Biochemist: The target is a DUF7053 domain-containing protein from Strophariaceae: MWPFFLTREVTITKRLATSKEEVLAVLRPDTVLRTNPILTSVVPDVADDAAGPAGEARWYTIVEKVPLVGRLDTSTSFRCQWTDVADGVDMEVFAGAGTRLTTRLRVTPVDGGEVEYSDHVTFQGLFLLMPFIVSRAERSHGILRDIVAEKSMKSSDT

The starting design is a 74-residue minibinder: NDDFDDDEEAYAAIVRRYAEQIESMEEELDSGDDDEIIERMRREFPWLPNESDERLREDLREIREILREFRSLL

Predicted starting complex, target first:
């Protein structure tokens, strides 16, 4: 076995006082990616996005503010495949040096007119980079969850 | 300062902790040509997608540069 690449998984769930429809309406790239301040640029692949690919996948080139490896002046650019699914969103991030993040966002109704919002991430990458990959993704996904919560919750506490 | 890539203390800690693995990886990457290494990447790491050979060559070039950067801190 070649021991230089690692796999790690994280799941974070959050209870939201809103409906599945409200959460799904917020889970769009222009709502949760372009508003994320860690991401300085989110650009659709114009050549591929014009028609909406089969399976509803859309591709974005995303730039973060801080390079992962500062001495190399390495690209902070990566590609994200965004796929709408019945109960949420699948995202697949293709970053440099063989780095892959696979995200499954899922929305499940629960009792009391609330939902459980699940954010499951599989990290795959070089052992040297894994601490930086995980830390950056945890920050970015935390912001994404906060945006989803804030924008989906129309509190009607009457 | 953020806890991001410019944290030289974090880089140095990684180098000290993984010095043997860094050296082992250098030997592995130097012992074969890129085609052999890519074939091994496809076989050994099922989470890597069925990427084109060209994409995996780009990944390998980036891996070599990252390894050189960490090595320079030894």
């Amino acid at each position: 076995m070649w021991p230089f690449f690692l796999t790690r998984e994280v799941t974070i769930t959050k209870r939201l006082a809103t409906s599945k429809e409200e959460v799904l309406a917020v889970l769009r790239p222009d709502t949760v990616l372009r508003t994320n301040p860690i991401l300085t640029s989110v650009v659709p692949d114009v050549a591929d996005d014009a028609a909406g690919p089969a399976g509803e996948a859309r591709w974005y080139t995303i730039v973060e503010k801080v390079p992962l490896v500062g001495r190399l002046d390495t690209s902070t650019s990566f590609r994200c495949q965004w796929t709408d699914v019945a109960d949420g969103v699948d995202m697949e991030v293709f970053a440099g040096a063989g780095t892959r993040l696979t995200t499954r966002l899922r929305v499940t109704p629960v009792d009391g007119g609330e939902v459980e919002y699940s954010d499951h991430v599989t990290f795959q990458g070089l052992f040297l980079l894994m601490p930086f990959i995980v830390s950056r993704a945890e920050r970015s996904h935390g912001i994404l969850r906060d945006i989803v919560a804030e924008k989906s919750m129309k509190s009607s506490d009457t | 300062n953020d806890d991001f890539d410019d944290d030289e203390e974090a880089y140095a800690a990684i180098v000290r902790r993984y010095a043997e693995q860094i050296e082992s990886m250098e030997e592995e990457l130097d012992s074969g040509d890129d085609d052999e290494i890519i074939e091994r990447m496809r076989r050994e790491f099922p989470w890597l997608p069925n990427e084109s050979d060209e994409r995996l060559r780009e990944d390998l070039r980036e891996i070599r540069e990252i390894l050189r950067e960490f090595r320079s801190l030894l």

Where do they meet?

Structural biologist: The binder's three helices and a connecting loop cover a largely hydrophobic surface. It includes the target's N-terminal Trp2, Phe4 and Phe5, its loops around Leu72 and Ala97, and its mostly helical stretch from Leu126 to Phe132. All structures and binding outcomes here are predicted, not measured. Each binder mutant is compared with the reference, the best design so far.

Biochemist: Binder Glu28 lies against target Phe4, while Glu44 touches target Trp2 and hydrogen-bonds to its backbone. What affinity change is expected from p.Glu28Pro with p.Glu44Arg?

Structural biologist: A large predicted decrease, with no reliable placement of the binder. Proline probably disturbs helix 1, and arginine cannot accept a hydrogen bond as glutamate does. Either mutation could be responsible.

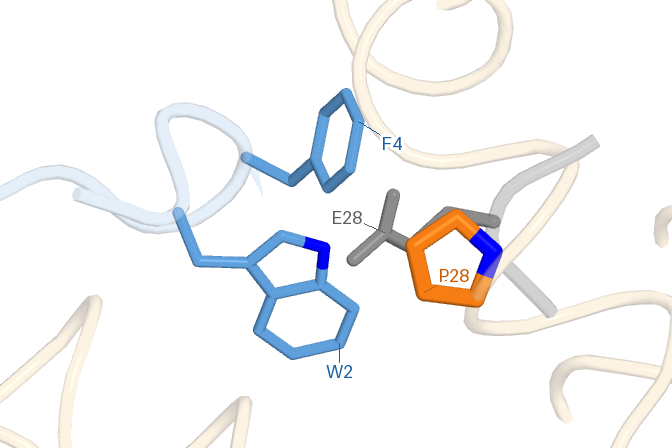
Binder p.Glu28Pro overlaid on the reference pose, with the old side chain gray, the new one orange, and target Trp2 and Phe4 blue. Here and below, any dashes link polar atoms that lie close in one sampled model; the text counts only contacts that most of the models share.

Biochemist: The binder's own Phe4 has no stable target contact, and its Met41, in helix 2, rests on target Trp2. Are p.Phe4Leu and p.Met41Ala likely to reinforce the interaction?

Structural biologist: No, they likely undermine it, and the pose becomes uncertain. Alanine may be too short to cover the tryptophan ring, though this pair does not isolate that effect.

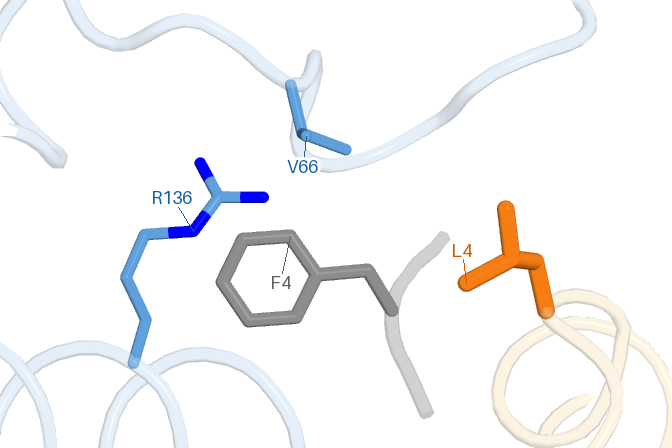
Binder p.Phe4Leu overlaid on the reference pose, with target Val66 and Arg136.

Biochemist: Is p.Met41Gln alone, at that same contact with target Trp2, a gain-of-affinity mutation?

Structural biologist: No, predicted affinity falls sharply, and no convincing complex emerges. Glutamine is about as long as methionine but polar. Together with the alanine mutant, this suggests that the position needs hydrophobic bulk.

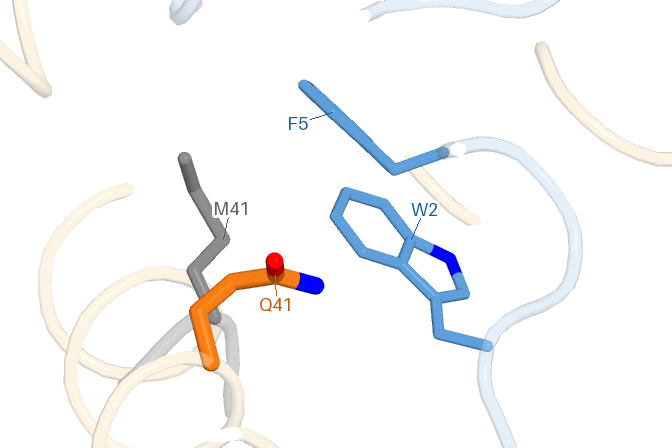
Binder p.Met41Gln superimposed on the reference pose, with target Trp2 and Phe5.

Biochemist: Binder Tyr18 in helix 1 meets target Phe127, and loop residue Trp47 meets target Phe5 and Gln124. Which way do p.Tyr18Ile and p.Trp47Leu shift affinity?

Structural biologist: Downward; affinity likely drops. The binder shifts, leaving Ile18 just grazing target Leu128 and Leu47 hardly reaching target Arg100. Binder Tyr11 and Ile14 lose target Phe132, and Ile66 loses target Leu72. One or both aromatic side chains may help seat the binder.

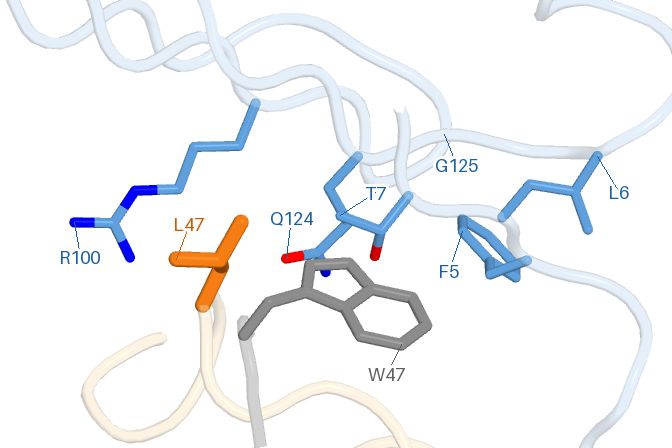
Binder p.Trp47Leu, with target residues including Phe5, Arg100 and Gln124.

Biochemist: Back to binder Phe4, without a steady partner, and Glu44, on target Trp2. Would you expect p.Phe4Tyr with p.Glu44Asp to destabilise the complex?

Structural biologist: No, it is likely stabilised, and this mutant replaces the starting design as the reference. Binder Tyr4 brushes target Gly70. Asp44 keeps the packing and backbone hydrogen bond with target Trp2 and adds target Met1. The shorter acid may fit the target's N-terminus better, but the mutations' effects cannot be separated.

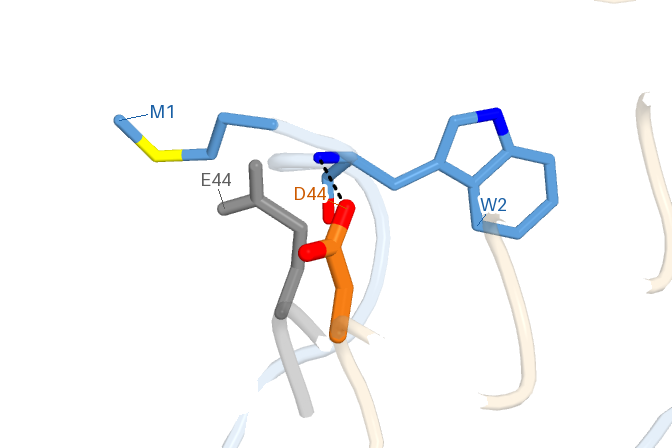
Binder p.Glu44Asp, with target Met1 and Trp2.

Biochemist: Binder Gln21 leans on target Phe127, while Asp59 in helix 3 nestles against target Ala97 and Gly98, hydrogen-bonding to their backbone. Is the mutant with p.Gln21Asp and p.Asp59Lys predicted to be the better binder?

Structural biologist: No, it is predicted to be much worse, with no dependable pose. Lysine cannot replace a carboxylate as an acceptor for backbone amides, and Asp21 would put a charge beside an aromatic ring. Both could contribute.

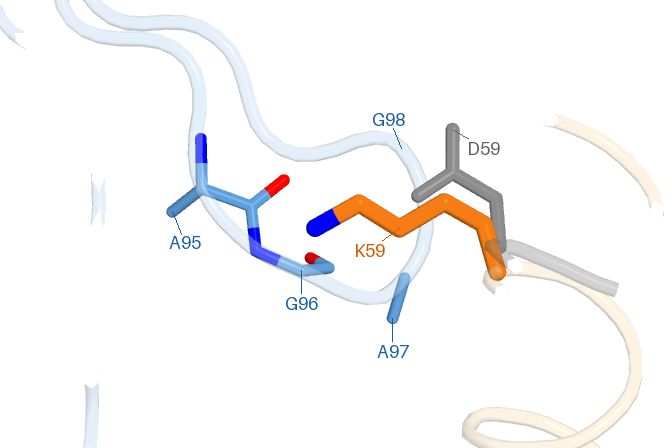
Binder p.Asp59Lys overlaid on the reference pose, with target Ala95, Gly96, Ala97 and Gly98.

Biochemist: Phe45 in the binder's loop contacts target Trp2 and Phe5. Binder Glu62 touches target Ala97 and hydrogen-bonds to its backbone. What affinity change do you expect from p.Phe45Met with p.Glu62Asn?

Structural biologist: None to speak of is predicted, so the reference stays. Both new residues keep the packing, although backbone hydrogen bonds disappear at binder positions 62 and 44, and binder Asp59 loses target Gly98. Binder Leu48 picks up that glycine, perhaps compensating. Position 45 apparently does not require a ring.

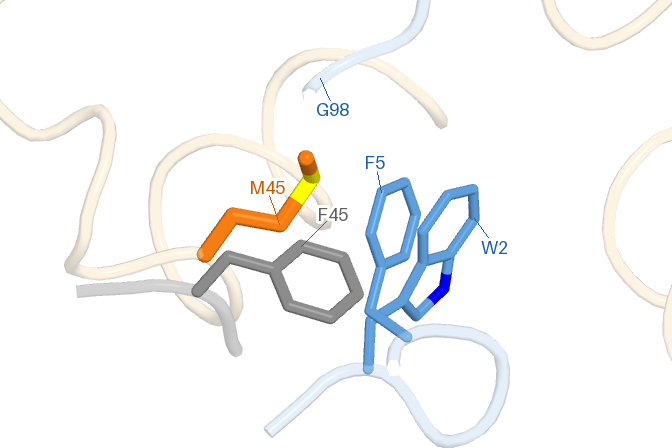
Binder p.Phe45Met, with target Trp2, Phe5 and Gly98.

Biochemist: In this reference, binder Glu28 lies against target Trp2 and Phe4 and hydrogen-bonds to the tryptophan. Is p.Glu28Asp likely to reinforce the interaction?

Structural biologist: No, it is likely left as is, and the mutation is not kept. Aspartate retains the packing without the hydrogen bond, suggesting that this bond adds little.

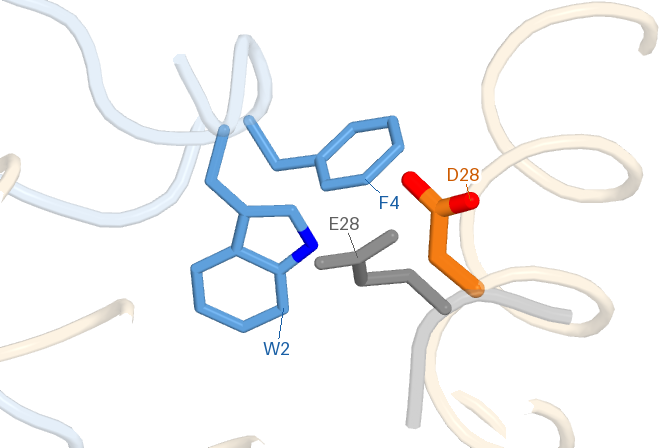
Binder p.Glu28Asp, with target Trp2 and Phe4.

Biochemist: Binder Tyr18 and Phe70 contact target Phe127 and Leu128, respectively. Does p.Tyr18Ile with p.Phe70Trp give a gain of affinity?

Structural biologist: No, modelled affinity is greatly reduced, and the binder's placement is unreliable. Tryptophan may be too bulky there in helix 3. Isoleucine at 18 again accompanies a loss, which casts suspicion on it without isolating it.

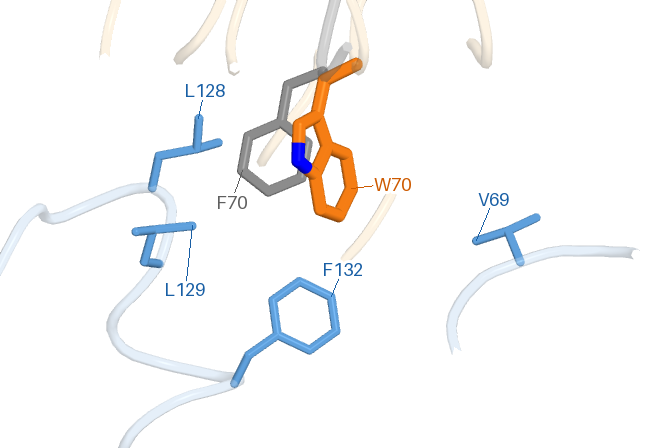
Binder p.Phe70Trp, with target Val69, Leu128, Leu129 and Phe132.

Biochemist: Binder Ile22 sits against target Phe127 and Leu128. Binder Glu69 forms a salt bridge with target Arg71 and touches target Leu72. In which direction do p.Ile22Leu and p.Glu69His move affinity?

Structural biologist: Downward, by prediction. Leu22 keeps only target Leu128, and His69 keeps target Leu72 without the salt bridge. Altered branching, the missing negative charge or both may account for it.

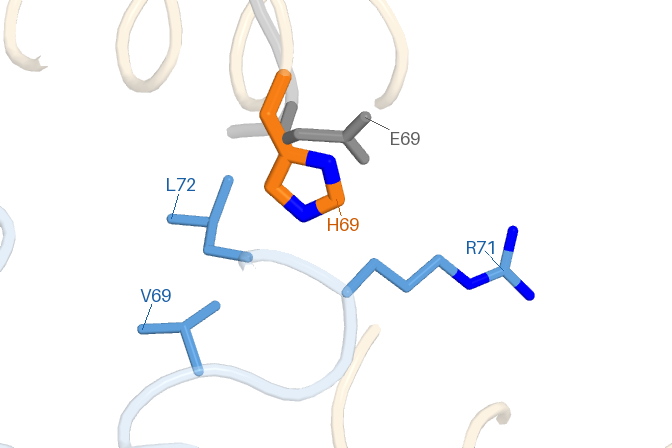
Binder p.Glu69His, with target Val69, Arg71 and Leu72.

Biochemist: Binder Ser72, near the end of helix 3, has no persistent target contact. Would you expect p.Ser72Asn to destabilise the complex?

Structural biologist: Yes, it is likely destabilised. Asparagine finds no steady partner either, so local contacts do not explain this. Elsewhere, binder Phe70 gains target Leu72, but Glu69 loses its salt bridge to target Arg71 and Asp59 its hydrogen bond to target Ala97. The effect may be indirect.

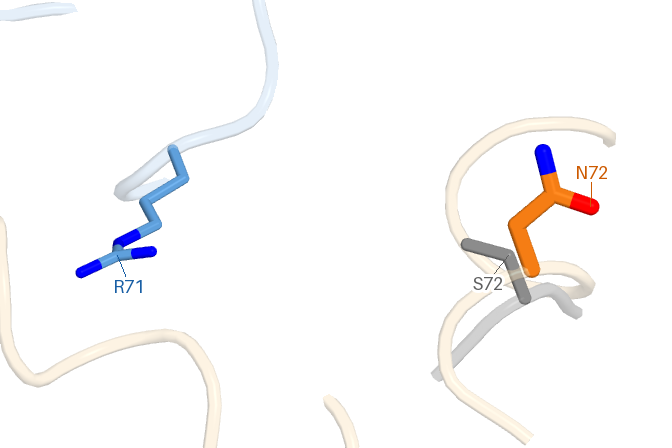
Binder p.Ser72Asn, with target Arg71.

Biochemist: Binder Tyr11, in helix 1, rests on target Phe132. Is the p.Tyr11Met mutant predicted to bind better?

Structural biologist: Yes, predicted better, and it becomes the reference. Met11 keeps target Phe132 and also reaches target Val69, Arg71 and Leu72. Binder Asp7 gains target Val69, and Ile66 gains target Thr74. Flexible methionine probably fits between the target's helix and loop more easily than a rigid ring does.

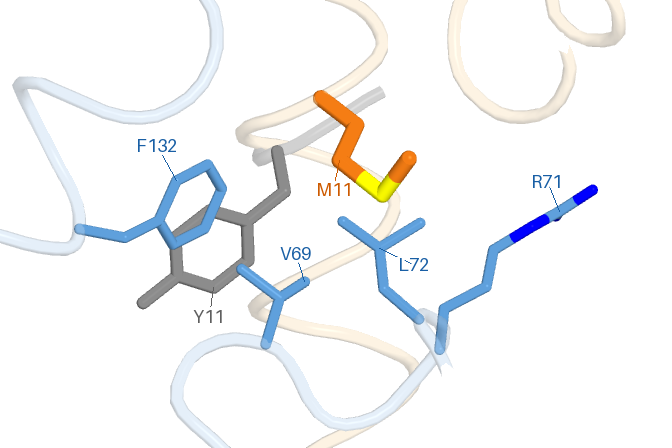
Binder p.Tyr11Met, with target Val69, Arg71, Leu72 and Phe132.

Biochemist: Binder Phe45 meets target Trp2 and Phe5, while Ile66 in helix 3 sits among target Leu72, Thr74, Leu126, Leu128 and Leu129. What is the expected affinity change for p.Phe45Leu with p.Ile66Val?

Structural biologist: A predicted increase, so both enter the reference. Leu45 keeps the aromatic partners, and Val66 keeps the leucines while releasing the threonine. Binder Glu62 gains a hydrogen bond to the backbone of target Ser75, while Ser24 leaves target Phe4. Smaller hydrophobic side chains may let the surfaces settle together, though neither mutation can be credited alone.

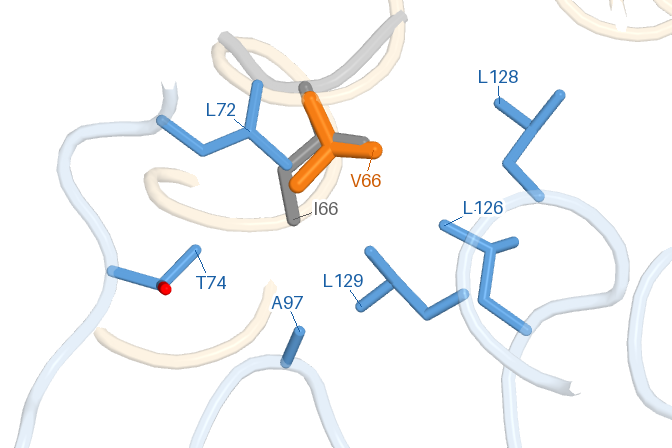
Binder p.Ile66Val, with target residues including Leu72, Thr74, Leu126, Leu128 and Leu129.

Biochemist: Binder Ile22 still contacts target Phe127 and Leu128, and Glu69 pairs with target Arg71 beside Leu72. Are p.Ile22Val and p.Glu69Phe likely to reinforce the interaction?

Structural biologist: No, it is likely undermined. Val22 loses target Leu128, and Phe69 lies against target Arg71 and Leu72 with no salt bridge. Binder Met11 and Ser72 also lose their hold on that arginine, despite gains elsewhere. As with leucine and histidine at these positions, poorer packing and lost charge pairing are both plausible causes.

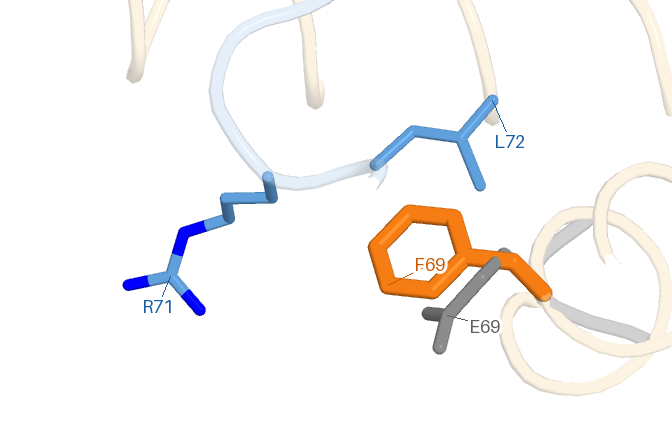
Binder p.Glu69Phe, with target Arg71 and Leu72.

Biochemist: Binder Gln21 in helix 1 touches target Phe127. Is p.Gln21Met a gain-of-affinity mutation?

Structural biologist: No, it reduces predicted affinity. Methionine keeps that contact, and new packing appears at target Phe4, Phe5 and Phe94. However, binder Asp7 loses target Val69 and Gly70, and Glu8 loses its salt bridge to target Arg71. The start of helix 1 may be paying for an adjustment farther along.

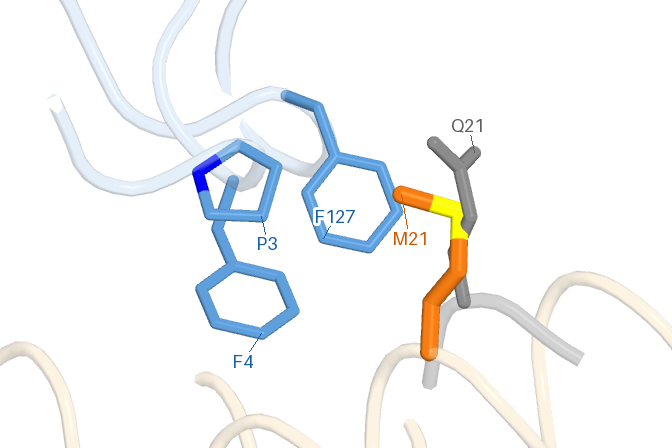
Binder p.Gln21Met, with target Pro3, Phe4 and Phe127.

Biochemist: Binder Ala10 touches target Phe132, and Val66 occupies the target's leucine cluster. Which way do p.Ala10Thr and p.Val66Leu shift affinity?

Structural biologist: Steeply downward in the prediction. Thr10 keeps its partner, but Leu66 retains only target Leu129 from the cluster and adds target Val69. Other packing rearranges, with binder Asp7, Met11 and Asp59 losing contacts. Since isoleucine and valine both engage the cluster, beta-branching may suit position 66, although the threonine could also contribute.

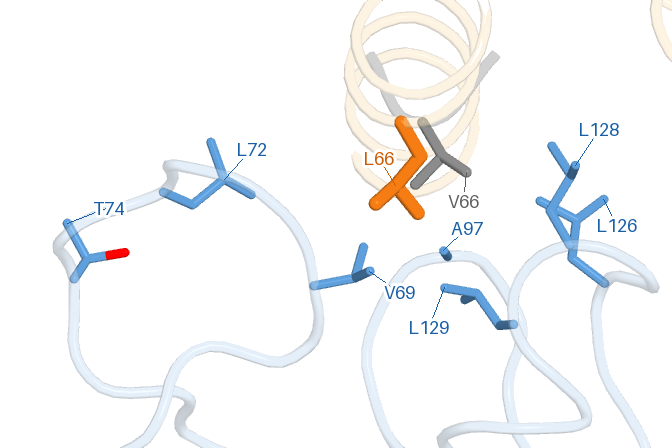
Binder p.Val66Leu, with target residues including Val69, Leu72, Leu126, Leu128 and Leu129.

Biochemist: Binder Met25 in helix 1 covers target Phe4 and Leu126, and Ile63 in helix 3 covers target Phe5 and Ala97. Would you expect p.Met25Arg with p.Ile63Ser to destabilise the complex?

Structural biologist: Yes, likely severely, with no trustworthy pose. Arginine would bring charge into a hydrophobic patch, and small, polar serine could leave a gap. Either might be enough.

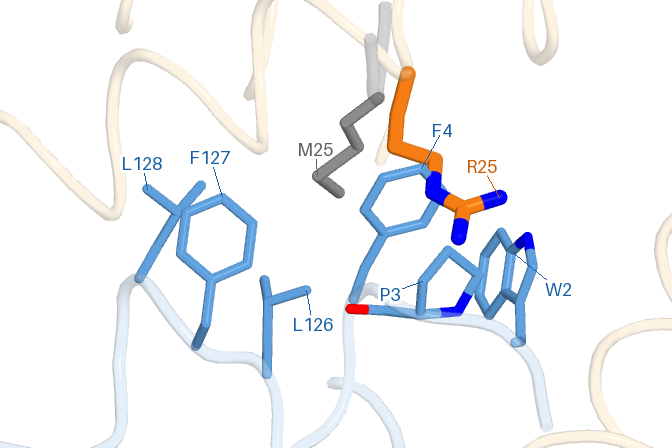
Binder p.Met25Arg overlaid on the reference pose, with target residues including Trp2, Phe4 and Leu126.

Biochemist: Which design comes out best overall?

Structural biologist: The one carrying p.Phe4Tyr, p.Tyr11Met, p.Glu44Asp, p.Phe45Leu and p.Ile66Val. It is predicted to bind far better than the starting design, with a confidently modelled interface: NDDYDDDEEAMAAIVRRYAEQIESMEEELDSGDDDEIIERMRRDLPWLPNESDERLREDLREIREVLREFRSLL

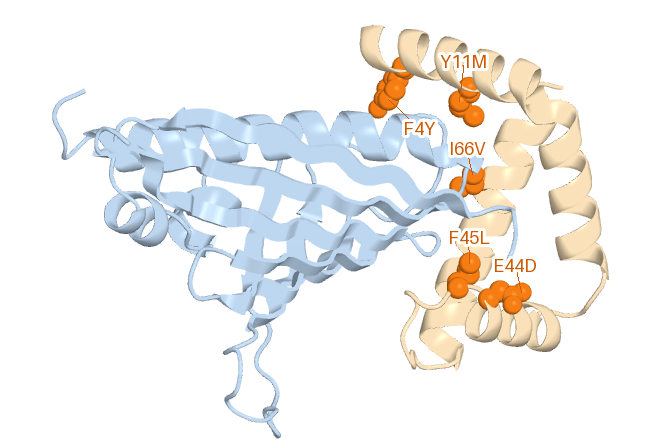
The whole final complex, with the target pale blue, the binder pale orange and the side chains that differ from the start as orange spheres.

Biochemist: What does this target want from a binder?

Structural biologist: The predictions favor a closely fitted hydrophobic face. Binder Met25, Met41, Leu45, Trp47 and Ile63 cover the target's aromatic N-terminal segment. Tyr18, Ile22 and Phe70 meet target Phe127 and Leu128, flexible Met11 spans target Phe132 and the Val69 loop, and compact Val66 fits the leucine cluster.

Around that face, they favor binder Asp44 at the target's N-terminus, neutral Gln21 beside target Phe127, Asp59 and Glu62 as acceptors for the target backbone around Ala97, and Glu8 and Glu69 paired with target Arg71. Many of these preferences rest on paired mutations or on contacts alone.

Single mutations argue most directly against glutamine at binder position 41, methionine at 21 and asparagine at 72. More tentatively, the predictions disfavor proline within helix 1, charge in the hydrophobic face, leucine at 66, tryptophan at 70, and losing the rings at 18 and 47 or the acids at 59 and 69.